# Fitting a nanobody to a helix and strand of an NMD3 family protein

This site on an NMD3 family protein from Geobacter poses a problem of mixed chemistry. Oily side chains from a helix and a neighbouring strand lie among acidic and basic ones, with backbone available for hydrogen bonding. A binder has to cover the greasy surface without stranding polar groups away from water.

Target sequence: MTPRGHRISMEEKGQRATRSTDVYHTEATSKQAARCSRCKAIYWNKRWYLDEEQFSVTSRGVIRHSIVCPACQRMLDNNPAGIATFRGDYLIQHEDEILNTIKNTEKKSRMKNPLSRIMEVVQEGNVLTISTSDDKLAQKIGRDVFKAHSGDLQYLWSHEHNFVRVLWSRQQ

Starting nanobody: QVQLVESGGGLVRTGGSLRLSCAASGSDLRNSNFKWYRQAPGLQREWIATILRKKNIFYASSVEGRFTGSRENEETVYLYLNNLEPEDTAVYYCEVILFRSGESYWGQGTQVTVSS

Every structure and outcome here comes from prediction, and no binding has been measured. Numbering runs sequentially along each chain, without an antibody scheme. Each trial mutates the template, meaning the best design so far.

## The CDR2 and CDR3 loops

Trial 1, T50S/F58M, is predicted to impair binding severely. In the template's CDR2, Thr50 touches target Val121 and hydrogen bonds to its backbone, while Phe58 rests against target Leu99, Ile102, Lys103, Ile118 and Val121. The variant has no reliable placement. Losing a methyl group and a rigid ring may loosen the hydrophobic fit, though the two effects cannot be separated.

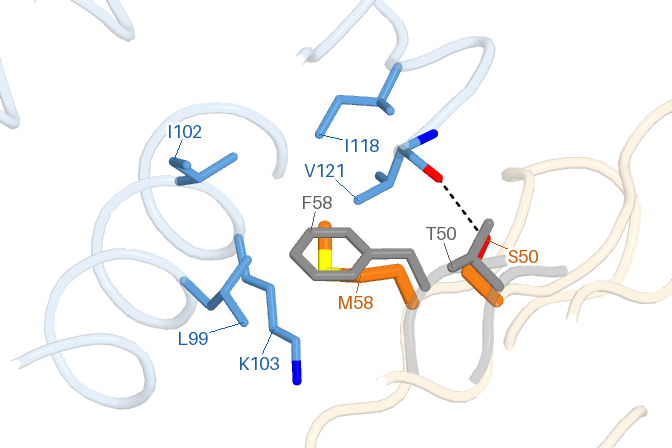
T50S/F58M near target Leu99, Ile102 and Val121, with old side chains gray, new ones orange and target residues blue. Each close-up shows one of several predicted models, with close polar atoms joined by dashes; the text goes by what most predictions agree on, which may be fewer bonds.

Trial 2, F99W/G102A in CDR3, is predicted to bind more tightly and becomes the template. Trp99 gives up the backbone hydrogen bond that Phe99 makes with target Gly125, but still touches that residue and also reaches target Ile92. Ala102 settles against target Glu124, which glycine only grazes. Both mutations add nonpolar surface, so either could be responsible.

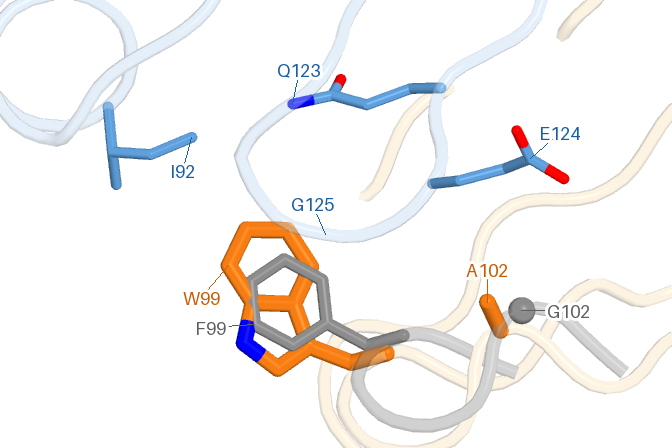
F99W/G102A beside target Ile92, Glu124 and Gly125.

## The hydrophobic patch between helix and strand

With I57V/F58T/I97L, trial 3 is a far poorer predicted binder, and its position on the target is uncertain. The template's Ile57 hydrogen bonds through its backbone to target Lys103, and Ile97 merely brushes the strand. Those two mutations are conservative, whereas threonine is probably too small to replace the Phe58 ring.

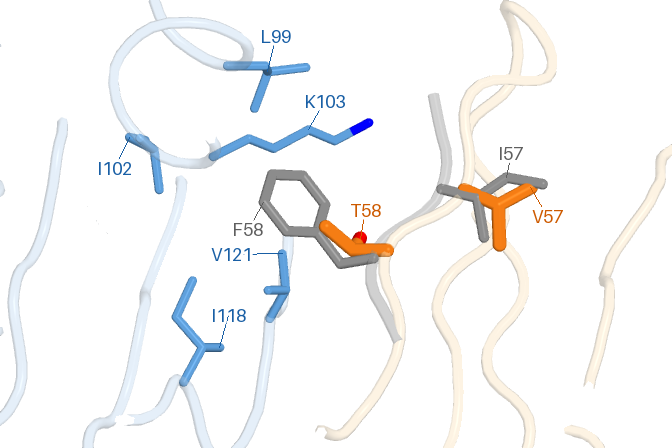
I57V/F58T overlaid on the template's pose, near target Leu99, Lys103 and Val121.

Trial 4, F58E/I97T, is also expected to be a much weaker binder, with no dependable arrangement to inspect. Glutamate would bring a charge into the oily patch that Phe58 covers, where shedding water is costly. Making the lightly engaged position 97 more polar may also contribute.

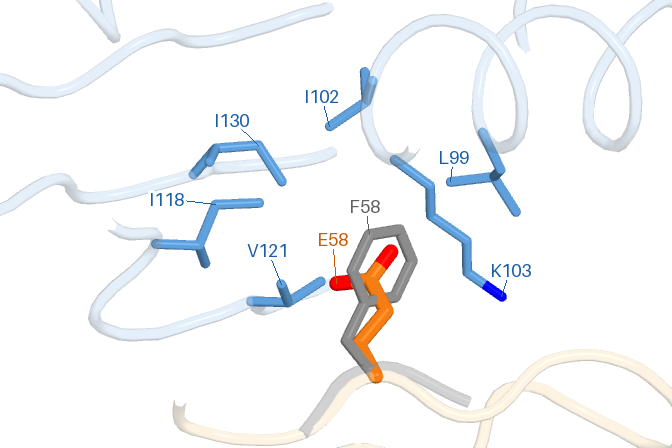
F58E overlaid on the template's pose, among target Leu99, Ile102, Ile118 and Val121.

## Binder position 52 and its surroundings

K35R/L52G, trial 5, is predicted to bind more weakly. In CDR1, Arg35 preserves the salt bridge that Lys35 makes with target Glu120, and it touches target Val122. Gly52 loses the leucine's contacts with target Leu99 and Gln123. Binder Arg53 and Lys54 find new contacts on the helix, but these apparently do not compensate.

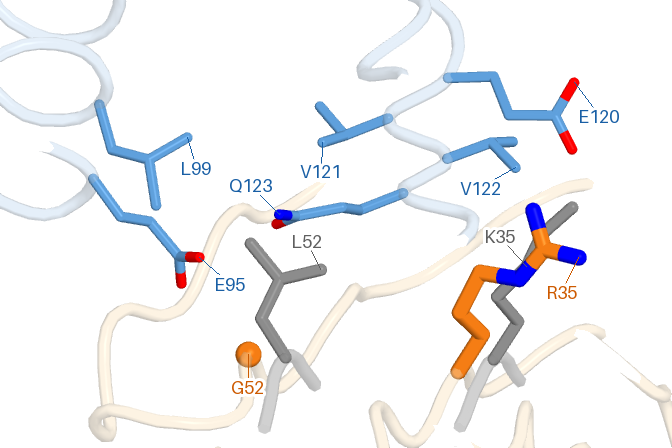
K35R/L52G near target Leu99, Glu120, Val122 and Gln123.

Trial 6 combines L52V/I57V and is predicted to impair binding sharply. Val52 still meets target Leu99 but no longer reaches Gln123, and Val57 keeps the backbone bond to target Lys103. These modest differences do not explain so large a drop, especially as the Gly52 variant suffers less.

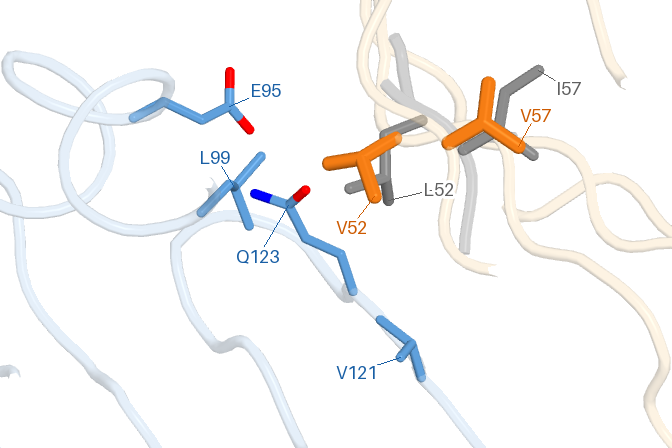
L52V/I57V with target Leu99, Val121 and Gln123.

In trial 7, L52Y/F58T makes a much poorer predicted binder that cannot be placed with confidence. Tyrosine may crowd the space Leu52 occupies between target Leu99 and Gln123, while threonine again removes the ring over the hydrophobic patch.

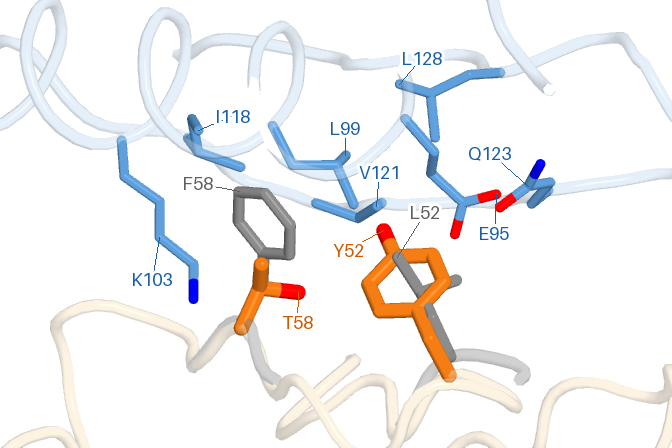
L52Y/F58T overlaid on the template's pose, near target Leu99, Val121 and Gln123.

Trial 8, L52G/R53K/W99P, is predicted to bind far more weakly, and no clear complex emerges. It removes both the Leu52 side chain and the indole that meets target Ile92 and Gly125, and proline may also distort CDR3. Lysine keeps the charge with which Arg53 pairs with target Glu95, but has a shorter reach.

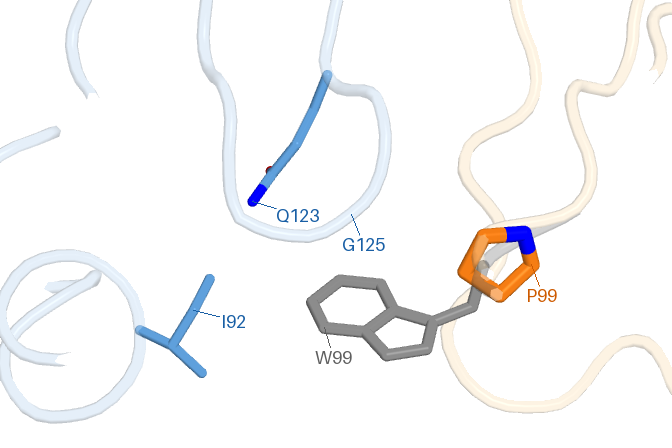
W99P overlaid on the template's pose, beside target Ile92, Gln123 and Gly125.

## Along the target's strand

Predicted binding is greatly impaired by K35W/A102H in trial 9. Tryptophan cannot reproduce the Lys35 salt bridge to target Glu120, and histidine is much bulkier than the alanine against target Glu124. Crowding is plausible, but without a trustworthy structure the cause stays open.

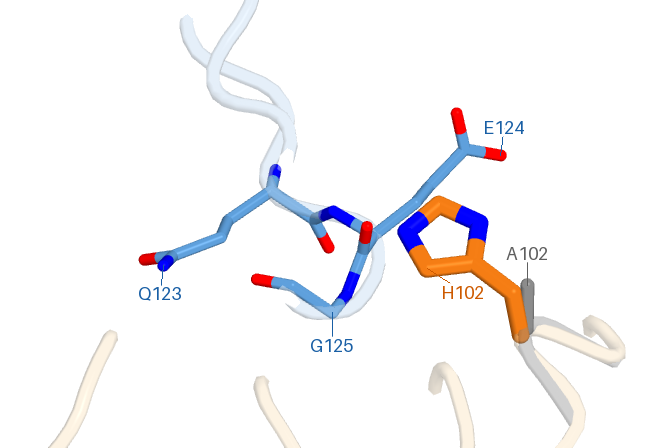
A102H overlaid on the template's pose, beside target Gln123, Glu124 and Gly125.

Trial 10, T50R/L52Y, is expected to be a far weaker binder and finds no convincing orientation. Thr50 is compact enough to bond to the backbone of target Val121 while lying against that residue. A long, charged arginine probably fits badly there, particularly with a tyrosine replacing nearby Leu52.

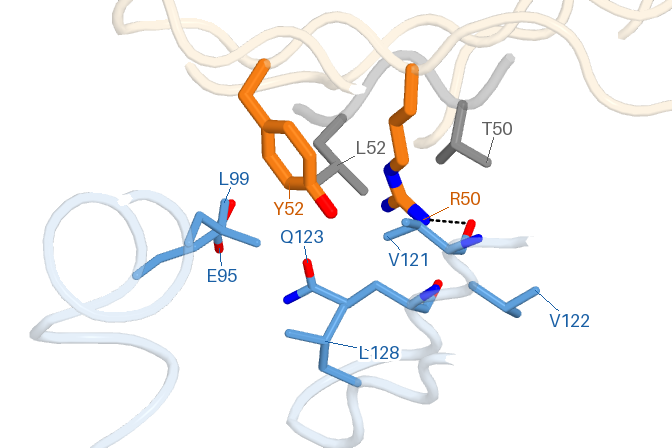
T50R/L52Y near target Leu99, Val121 and Gln123.

For T50M/I57Y in trial 11, the prediction is much weaker binding, again with unresolved geometry. Methionine lacks the hydroxyl that Thr50 offers the target's strand, and tyrosine adds bulk where the binder's backbone meets target Lys103. Serine, arginine and methionine at position 50 all accompany large losses, suggesting that threonine's shape and polarity both matter, although none is tested alone.

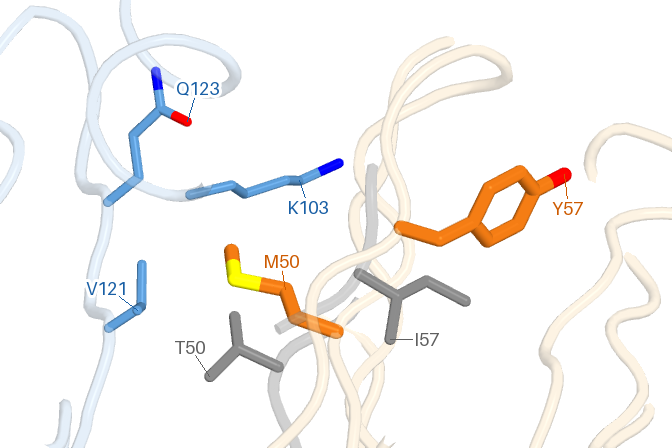
T50M/I57Y with target Lys103, Val121 and Gln123.

Trial 12, N33S/K35L in CDR1, is predicted to improve binding and is carried forward. Ser33 maintains the asparagine's hydrogen bond to the backbone of target Gln123. Leu35 gives up the salt bridge to target Glu120 and only skims target Arg7, Val121 and Val122. Meanwhile, binder Trp99 gains a bond to the Gln123 backbone and contact with Gln123 and Glu124. Smaller CDR1 side chains may let CDR3 settle closer, and the salt bridge is evidently dispensable in this combination.

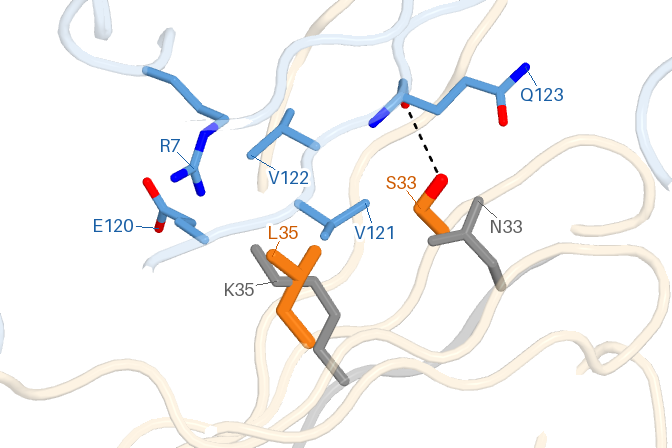
N33S/K35L near target Arg7, Glu120 and Gln123.

## The helix face and the rim

N56W/W99L makes trial 13 a poorer predicted binder. Trp56 retains the hydrogen bond from Asn56 to target Asp96 and spreads beyond Leu99 to target Asn100 and Lys103. Binder Leu99 bonds through its backbone to target Gly125 but loses the tryptophan's hold on Gln123 and Glu124. Binder Ser33 also loses its hydrogen bond, and framework Trp47 leaves target Ile118 and Val121. Extra contact with the helix seems to come at the strand's expense.

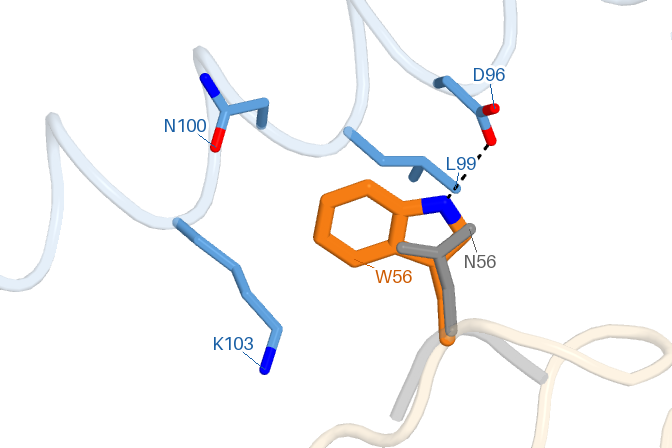
N56W against target Asp96, Leu99, Asn100 and Lys103.

Trial 14, R53N/N56S/W99K, is expected to be a stronger binder and becomes the template. Asn53 trades the arginine's salt bridge to target Glu95 for a hydrogen bond to target Asp96, which Ser56 now only brushes. Lys99 takes over the pairing with target Glu95, abandoning the tryptophan's strand contacts, and the Ser33 bond disappears. Both acidic residues thus keep a partner, perhaps with better geometry, though no single mutation can be credited.

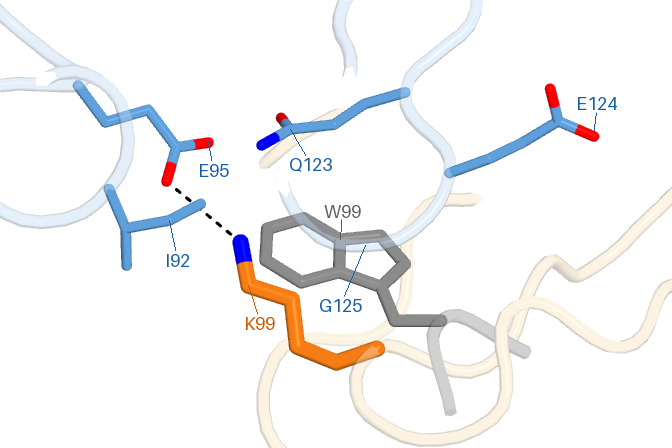
W99K near target Ile92, Glu95 and Gln123.

I57T/A102Y, trial 15, is predicted to bind more weakly. Thr57 preserves the backbone bond to target Lys103, Tyr102 extends the alanine's contact from target Glu124 to Gly125, and binder Gln44 newly touches target Asp77. These contacts do not account for the decline.

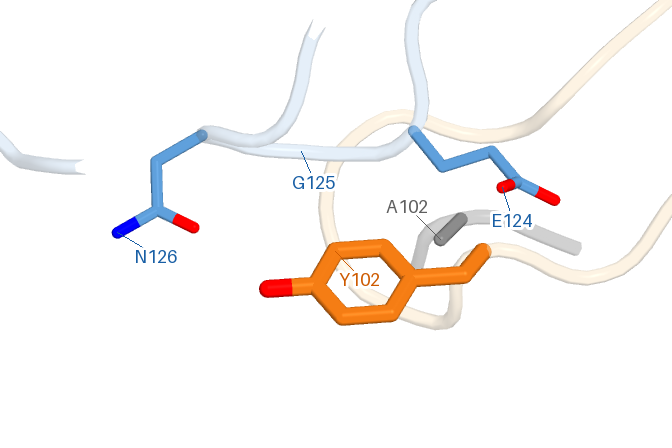
A102Y beside target Glu124, Gly125 and Asn126.

Trial 16, L52N/F58L/E95D, gives a far poorer predicted binder with no credible placement. Asparagine puts a polar group where Leu52 meets target Leu99, and leucine offers less surface than Phe58. Shortening the binder's own Glu95 may also strain its salt bridge to target Arg7.

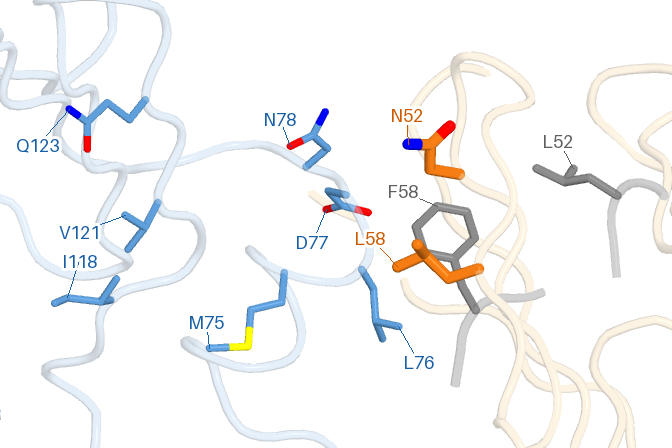
L52N/F58L with target residues including Leu76, Ile118 and Val121.

## The whole interface

The best design comes from trial 14 and carries N33S/K35L/R53N/N56S/F99K/G102A. It is predicted to bind far more tightly than the starting nanobody, with a confidently modelled interface.

Final nanobody: QVQLVESGGGLVRTGGSLRLSCAASGSDLRNSSFLWYRQAPGLQREWIATILNKKSIFYASSVEGRFTGSRENEETVYLYLNNLEPEDTAVYYCEVILKRSAESYWGQGTQVTVSS

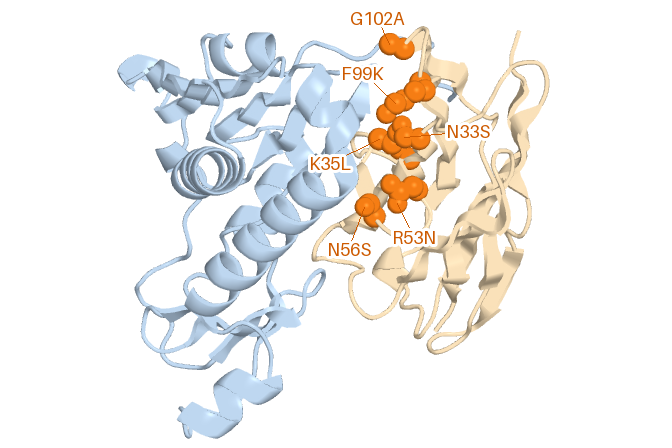
The final complex, with the target pale blue, the binder pale orange and side chains that differ from the start as orange spheres.

The predictions favor a closely fitted hydrophobic centre: aromatic Phe58 over target Leu99, Ile102, Ile118 and Val121, Leu52 against target Leu99, and small, hydroxyl-bearing Thr50 at target Val121. Framework Trp47 covers the strand, and Ile57 supplies a backbone bond to target Lys103. Every variant altering position 50, 52, 57 or 58 scores a poorer prediction, though always with multiple mutations.

Around that centre, the models favor complementary polar groups. Binder Lys99 and Asn53 meet target Glu95 and Asp96, binder Glu95 pairs with target Arg7, and Tyr37 bonds to target Arg7 and Glu120. Framework Glu46, Glu64 and Glu85 answer target Arg38, Arg110 and Lys40. Small Ser33, Ser56 and Ala102, with neutral Leu35, complete the preferred combination.

The predictions argue against charge in the oily patch, shrinking Phe58, resizing Thr50 or Leu52, and bulky rings at binder positions 35, 56 and 102, even where they add contact.